Changing a nanobody against a CdiI immunity protein

The surface this nanobody covered was a mostly helical patch on a CdiI immunity protein domain-containing protein from Enterobacterales. One helix offered small alanines among larger polar and greasy side chains, and another presented a tyrosine between positively charged residues. Everything here about structure and binding was inferred by computation, and none of it was observed in an experiment.

The target sequence: MSYLLRCYFNQDFEVLFGNADETLAAYKATETVEERLQMKAEIDYLLALSLPDDELQDILLNKIDCNYYYPNEWSSSEEWLRHIYKQMN

The starting nanobody: QVQLQESGGGLVQPGGSLRLSCAASGTTISNNGQGWYRQAPGKERELVASILSTGTTLYAESVEGRFTISRDNVKNTLYLQMNSLKPEDTAMYYCRDYWDGSWGQGTQVTVSS

Predicted complex (target, then binder):
């Protein structure tokens, strides 16, 4: 999952890929099944921890450095992570 | 709609065993990750065991070596085999599917002499 956020949701993602869902579609179309499965397992791990949203937000936006500000469009970090998860099926 | 139904709880003596079941509908558990959690009275809900979408299993330190998470993909059912039970394992046990974020209703496990 950190690979997706660092490499696809970089500073230029809107120019490179478009909106967030178009960025996810580019990831899905470009990367292997094995990479997508590993990304799902990383999401499983984060969701299993049931972290407070402020801690999870800090991880995604600051520590991993995701450049898509998903809190403007998603009610919580977990809801956005589940959206990503569902898109990879 | 995802629905989860826990069963298999009960009263057991220390050192005993139980197997919990979580029957799922509205989701295919083999595609997703799931976990077992527990909550003792007056305490926060804590992760006991997780099985990731890759099949990798994870356990809380307090239960490692005693509990085993597994699933039967034909029956679409998640299991928790609990061996060498201790009074500290007394709690309401819940299953959770990570795809939907749903919780089951819980099944009570009571370990007492």
């Amino acid at each position: 999952m950190s690979y997706l956020l660092r490499c696809y949701f970089n500073q230029d993602f809107e120019v490179l890929f478009g909106n967030a869902d178009e960025t996810l579609a580019a990831y899905k179309a470009t990367e292997t099944v094995e990479e997508r499965l590993q990304m799902k397992a990383e999401i499983d791990y984060l969701l299993a921890l049931s972290l407070p949203d402020d801690e999870l937000q800090d991880i995604l936006l600051n520590k991993i450095d995701c450049n898509y500000y998903y809190p403007n469009e998603w009610s919580s970090s977990e809801e956005w992570l589940r959206h990503i998860y569902k898109q990879m099926n | 709609q995802v629905q989860l139904q826990e069963s298999g709880g009960g009263l057991v003596q220390p050192g005993g065993s139980l197997r919990l079941s979580c029957a799922a509908s509205g989701t295919t558990i083999s595609n997703n990750g799931q976990g077992w959690y527990r909550q003792a009275p007056g305490k926060e809900r804590e992760l006991v065991a997780s099985i990731l979408s890759t099949g990798t299993t994870l356990y809380a330190e307090s239960v490692e070596g005693r509990f085993t998470i597994s699933r039967d993909n034909v029956k679409n059912t998640l299991y928790l085999q609990m061996n060498s039970l201790k009074p500290e394992d007394t709690a309401m046990y819940y299953c959770r599917d990570y795809w939907d974020g749903s919780w089951g209703q819980g099944t009570q496990v009571t370990v007492s002499s």

Residues are numbered straight along each chain, with no antibody scheme. In the starting model, the binder's CDR2 loop lay along the target helix running from Leu37 to Ala48, while CDR1 and CDR3 reached both that helix and the one carrying Tyr85. Each round changed the running best and was compared with it.

Round one put histidine in place of Asp100, in the binder's CDR3. The prediction was that this hurt binding badly. The aspartate had only grazed the target's Arg82, yet the variant could not be placed reliably on the target. Losing a negative charge near an arginine might have mattered, but so faint a contact did not explain the result.

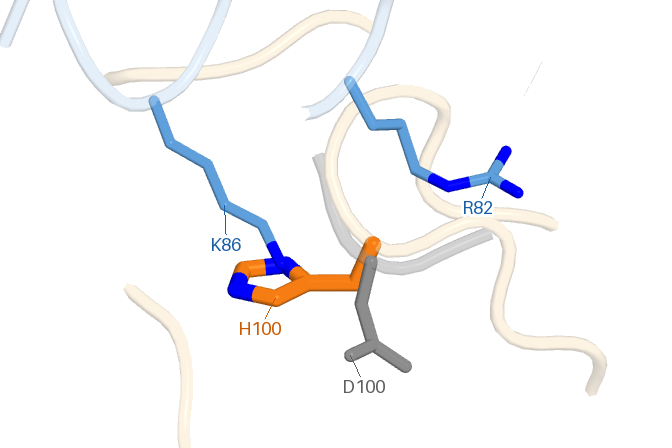
Histidine in place of Asp100, overlaid on the earlier pose near target Arg82 and Lys86, with the old side chain gray, the new one orange and target residues blue. Dashes in these pictures mark polar contacts in a single prediction; the text counts only contacts that most of the models share.

Round two tried lysine in place of Asn32, in CDR1. The model returned severely impaired binding. The asparagine had rested against the target's Tyr85, and with lysine no dependable arrangement of the complex emerged. A long, positive side chain may have been unwelcome so near the target's own Lys40.

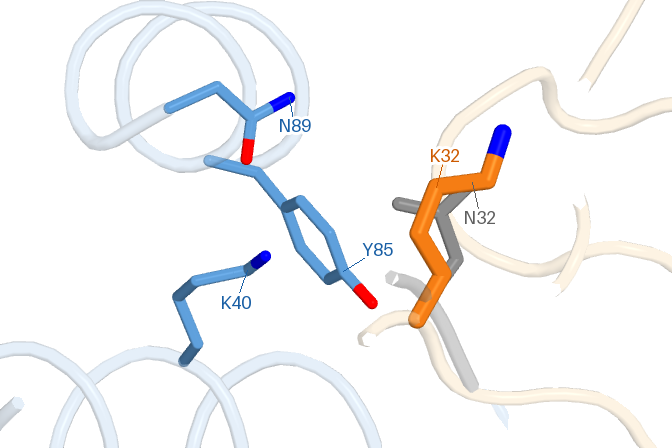
Lysine in place of Asn32, overlaid on the earlier pose beside target Lys40, Tyr85 and Asn89.

Now, when it came to valine in place of Tyr98, the CDR3 change of round three, predicted binding got much worse. The tyrosine had spread over the target's Asp44, Leu47 and Ala48, and the variant found no convincing pose. Valine, short and branched, probably could not cover the same stretch of helix. The starting design remained the running best.

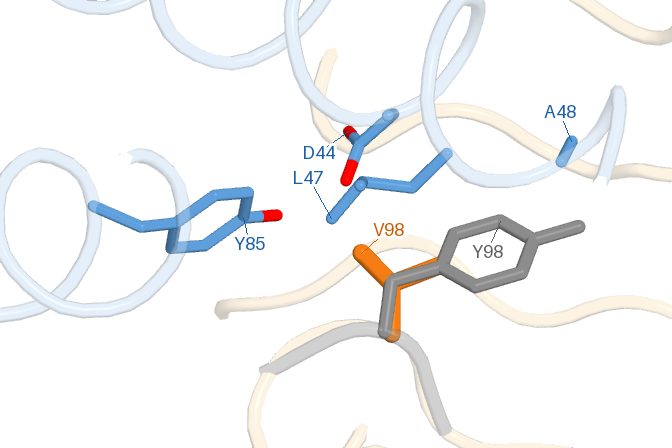
Valine in place of Tyr98, with target Asp44, Leu47, Ala48 and Tyr85.

Round four brought glycine in place of Asn31, in CDR1, together with alanine in place of Ser53, in CDR2. In the model, the pair seemed to help binding. Position 31 kept its hydrogen bond to the target's Lys40, which came from the backbone and needed no side chain. Position 53 gave up the serine's side-chain bond to Asp44 but kept the backbone one, and the alanine's methyl group settled against Lys40 and Ala41. The binder's Asn32 also gained a hydrogen bond to Lys40. Smaller residues may have let the loops fit more snugly, though neither change could be credited alone. Both were carried forward.

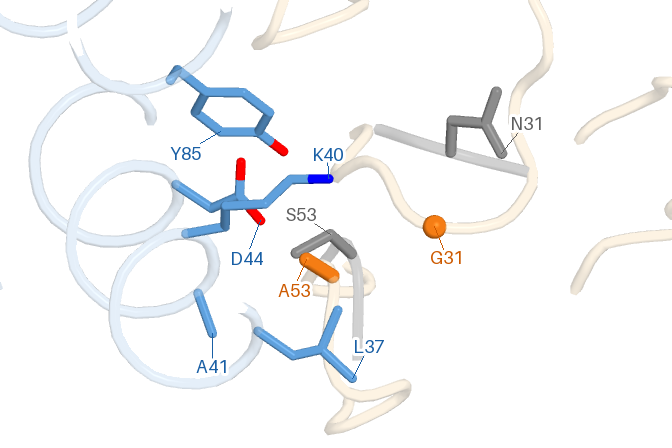
Glycine in place of Asn31 and alanine in place of Ser53, with target Leu37, Lys40, Ala41, Asp44 and Tyr85.

For asparagine in place of Thr54, in CDR2, round five gave a prediction of improved binding. Like the threonine, the asparagine lay against the target's Leu37 and Ala41, but its amide also formed a hydrogen bond with Gln38. Its extra reach apparently added a polar partner without sacrificing the packing. This change joined the running best.

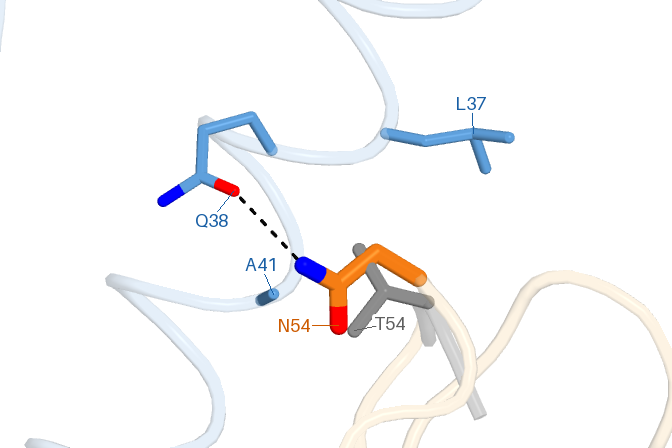
Asparagine in place of Thr54, with target Leu37, Gln38 and Ala41.

As for phenylalanine in place of Leu52, also in CDR2, computed binding got worse in round six. The leucine had sat on the target's Ala41 and Asp44. The ring kept those contacts and extended to Tyr45, but a backbone hydrogen bond that the running best made from Gly33 to the target's Asp44 disappeared. Touching more of the target brought no advantage, perhaps because the ring fitted this spot less well than leucine.

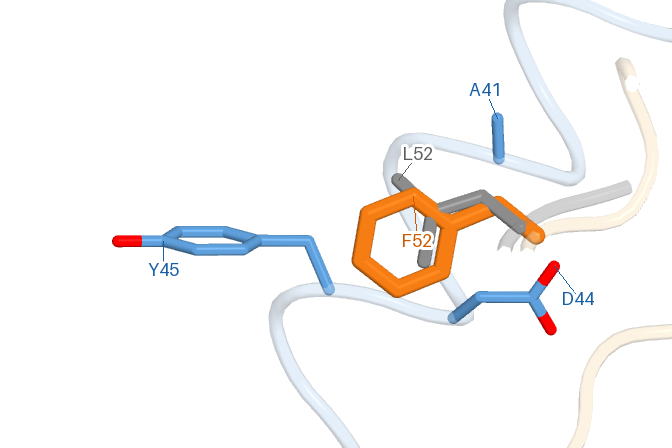
Phenylalanine in place of Leu52, with target Ala41, Asp44 and Tyr45.

Round seven put glycine in place of Asp100, and this was predicted to hurt binding. Either residue only brushed the target's Arg82, but the binder's Arg96 lost a hydrogen bond to the target's Ser50. Glycine allows a backbone extra freedom, so it may have loosened CDR3. The change was dropped.

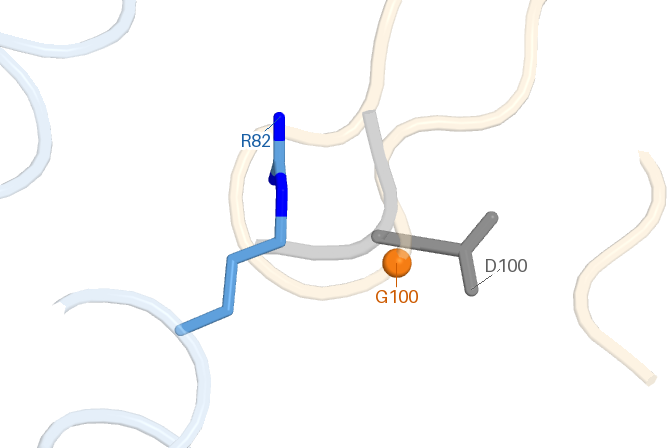
Glycine in place of Asp100, with target Arg82.

The model's answer in round eight, for glycine in place of Thr56 in CDR2, was essentially unaltered binding. Neither residue made lasting contact with the target, so there was presumably little to gain or lose. The running best kept its threonine.

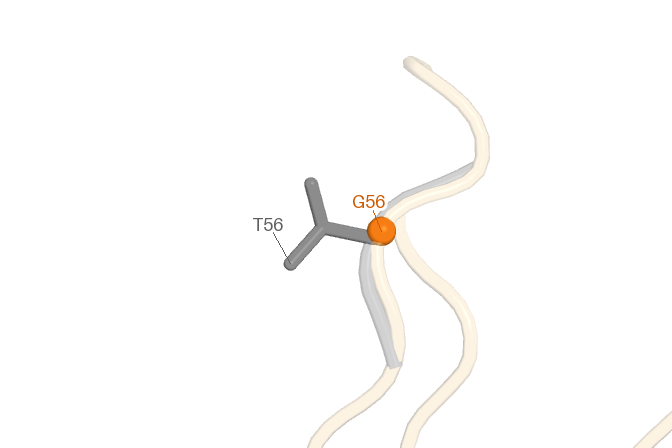
Glycine in place of Thr56, with no target residue close enough to be drawn.

When round nine turned to aspartate in place of Trp99, in CDR3, predicted binding fell sharply. The tryptophan had lain against the target's Tyr85 and Lys86, with its backbone hydrogen-bonded to Arg82. The aspartate variant had no reliable pose. A negative charge might look attractive among those basic residues, but it apparently could not replace a broad ring resting on a tyrosine and a lysine's carbon chain.

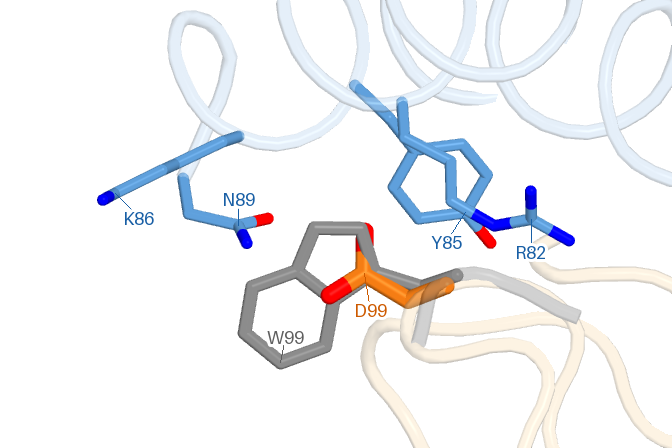
Aspartate in place of Trp99, overlaid on the earlier pose beside target Arg82, Tyr85, Lys86 and Asn89.

Round ten combined leucine in place of Ile29, in CDR1, with phenylalanine in place of Leu52. The combination seemed to hurt binding in the model. Position 29 had no persistent contact before or after, while the phenylalanine again added the target's Tyr45 to Ala41 and Asp44. Since phenylalanine alone had also fared worse, it was the likelier cause. Neither change was kept.

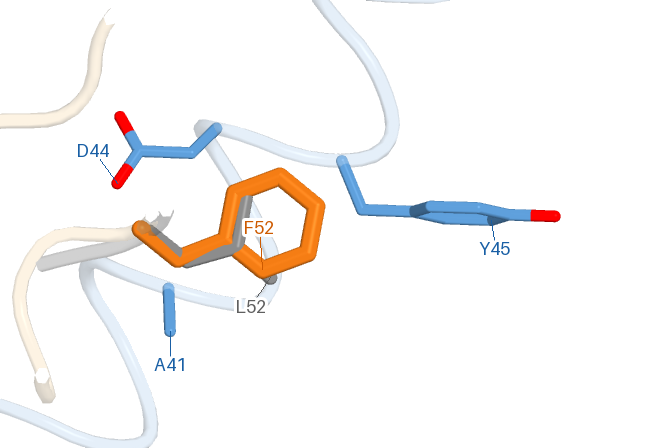
Phenylalanine in place of Leu52, with target Ala41, Asp44 and Tyr45.

In round eleven, the computed result for tyrosine in place of Arg96, in CDR3, was impaired binding. The arginine had hydrogen-bonded to the target's Ser50 and the backbone of Leu47, despite lying near the like charge of Arg82. Tyrosine removed that repulsion and bonded to Arg82 instead, and the binder's Asp100 gained a salt bridge to Lys86. However, the arginine's bonds went, as did those from the binder's Gly33 to Asp44, from its framework Tyr37 to the backbone of Ala48, and from Trp99 to Arg82. The losses seemingly outweighed the better electrostatics.

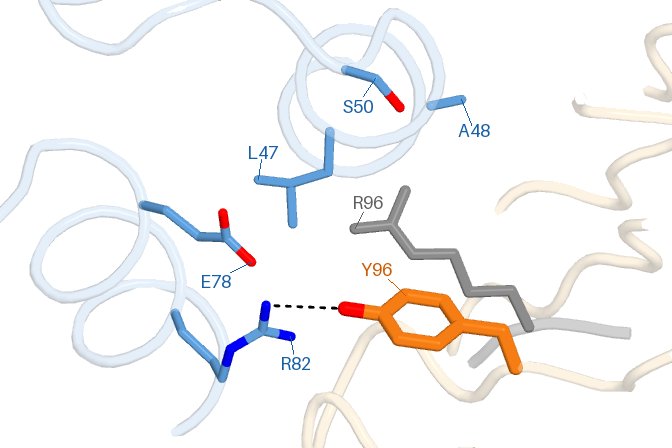
Tyrosine in place of Arg96, with target Leu47, Ala48, Ser50, Glu78 and Arg82.

With histidine in place of Leu52, in round twelve, modelled binding got far worse. The nanobody shifted on the target, and the histidine made no steady contact where leucine had covered Ala41 and Asp44. The binder's Gly33 lost its bond to Asp44, and Arg96 let go of Leu47 and Ser50. A polar ring was probably a poor match for a site built around an alanine's methyl group.

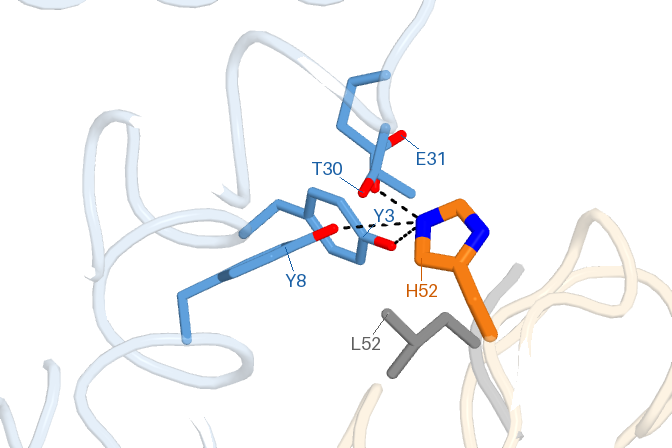
Histidine in place of Leu52, with the old binder overlaid on the new pose and target Tyr3, Tyr8, Thr30 and Glu31 drawn.

Round thirteen tested histidine in place of Tyr98, which was predicted to hurt binding greatly. In the running best, the tyrosine packed against the target's Asp44 and Ala48, with a backbone bond to Arg82. Histidine kept that bond, packed against Asp44 and Tyr85 and hydrogen-bonded to Asp44, but left Ala48. Elsewhere the binder's Asn32 gained a bond to Asn89, and Arg96 a salt bridge to Glu78. Yet the binder's Gly33, Tyr37 and Arg96 lost their bonds to Asp44, Ala48 and Leu47, respectively. The larger ring seemed necessary to keep the nanobody seated on that helix.

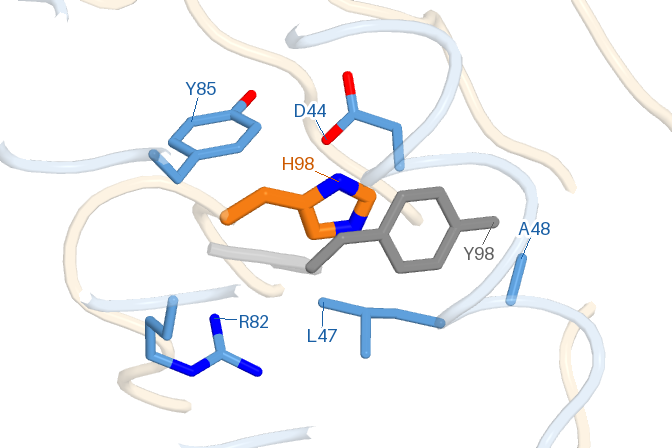
Histidine in place of Tyr98, with target Asp44, Leu47, Ala48, Arg82 and Tyr85.

For proline in place of Tyr98, in round fourteen, the model again gave strongly impaired binding. Proline kept the backbone bond to the target's Arg82 and touched Tyr85, but abandoned Asp44 and Ala48. The binder's Asn32 came off Tyr85, and its Gly33 and Tyr37 lost their bonds to Asp44 and Ala48. Like valine and histidine, proline probably lacked the tyrosine's reach.

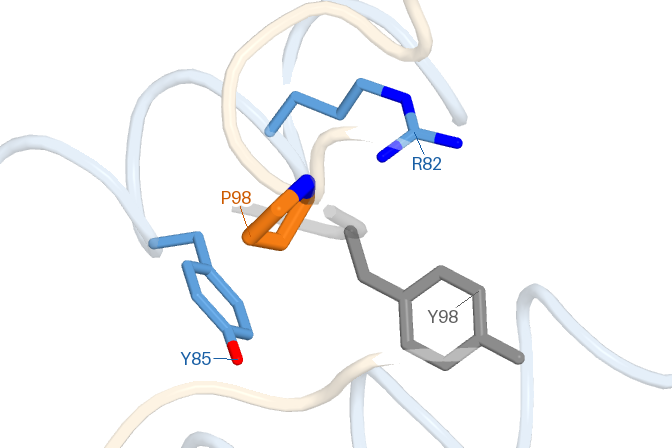
Proline in place of Tyr98, with the old binder overlaid on the new pose and target Arg82 and Tyr85 drawn.

Now, when it came to arginine in place of Leu52, in round fifteen, expected binding got much worse. The arginine covered the target's Ala41 and Asp44, as leucine had, and reached Tyr45, but formed no salt bridge with Asp44. The binder's Asn54 slipped off Leu37, and the bonds from Gly33 to Asp44 and from Arg96 to Leu47 were lost. Taken with phenylalanine and histidine, this suggested a site suited to a moderately sized, nonpolar side chain.

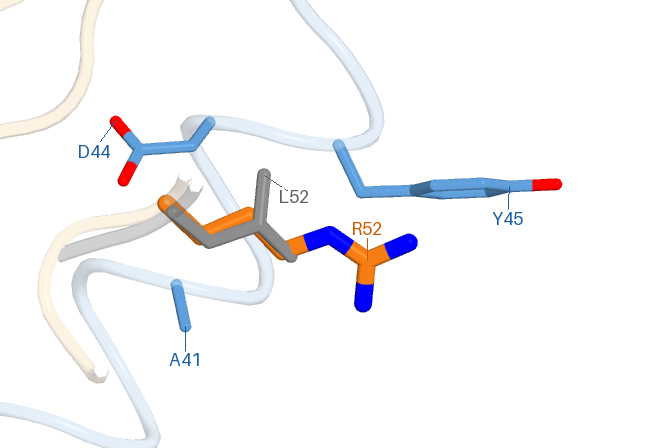
Arginine in place of Leu52, with target Ala41, Asp44 and Tyr45.

Round sixteen put leucine in place of Arg96, and by prediction this did great harm to binding. No trustworthy pose was found. Leucine removed the like charge near the target's Arg82, but its side chain could not hydrogen-bond to Leu47 or Ser50. As with tyrosine, those bonds appeared to be worth more than relief from the repulsion. The design from round five was still the running best.

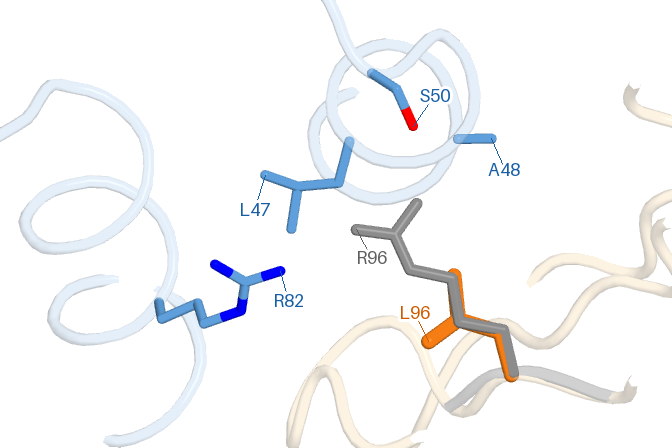
Leucine in place of Arg96, overlaid on the earlier pose beside target Leu47, Ala48, Ser50 and Arg82.

Round seventeen returned to histidine in place of Asp100, and the model reported improved binding. The histidine, like the aspartate, merely skimmed the target's Arg82. The gains lay elsewhere, with the binder's Asn32 hydrogen-bonding to the target's Asn89 and Trp99 packing against that same residue. The change was kept. The same substitution had fared very badly in round one, so its effect apparently depended on the changes since made in CDR1 and CDR2, although the contacts did not show how.

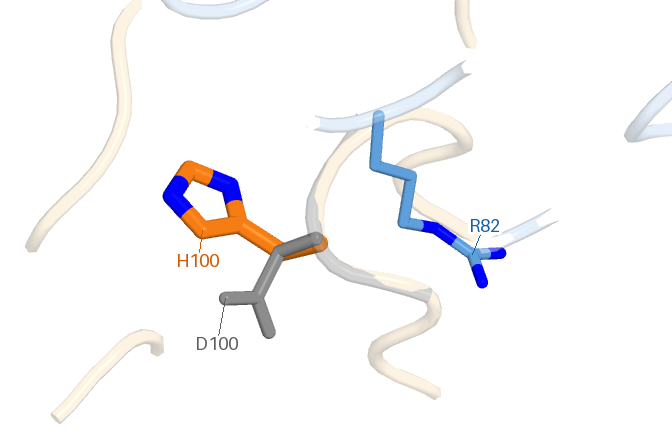
Histidine in place of Asp100, with target Arg82.

That design was the best overall, carrying Gly31, Ala53, Asn54 and His100. It was predicted to bind far better than the starting nanobody, and its interface was modelled with confidence.

The final sequence: QVQLQESGGGLVQPGGSLRLSCAASGTTISGNGQGWYRQAPGKERELVASILANGTTLYAESVEGRFTISRDNVKNTLYLQMNSLKPEDTAMYYCRDYWHGSWGQGTQVTVSS

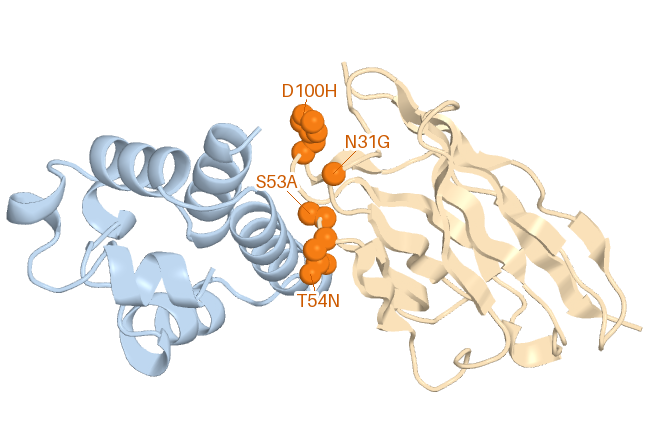
The whole final complex, with the target pale blue, the binder pale orange and the side chains that differ from the start as orange spheres.

So what did this target want from a binder? The predictions favored large aromatic residues in CDR3, with Tyr98 across the target's Asp44, Leu47 and Ala48, and Trp99 against Tyr85, Lys86 and Asn89. They favored arginine at binder position 96, bonding to Leu47 and Ser50 despite the nearby Arg82. In CDR2 they preferred a compact, greasy leucine at 52, over Ala41 and Asp44, and an amide at 54 that reached Gln38. In CDR1 they preferred Asn32, among the target's Lys40, Tyr85 and Asn89. Small residues at binder positions 31 and 53 did well as a pair, and histidine at 100 was favored only with the other retained changes present.

The predictions argued against smaller side chains at 98, aspartate at 99, rings or a positive charge at 52, lysine at 32, glycine at 100, and trading Arg96 for tyrosine or leucine. Above all, they disfavored new contacts that came at the cost of the hydrogen bonds from the binder's Gly33, Tyr37 and Arg96 to the target's Asp44, Ala48 and Leu47.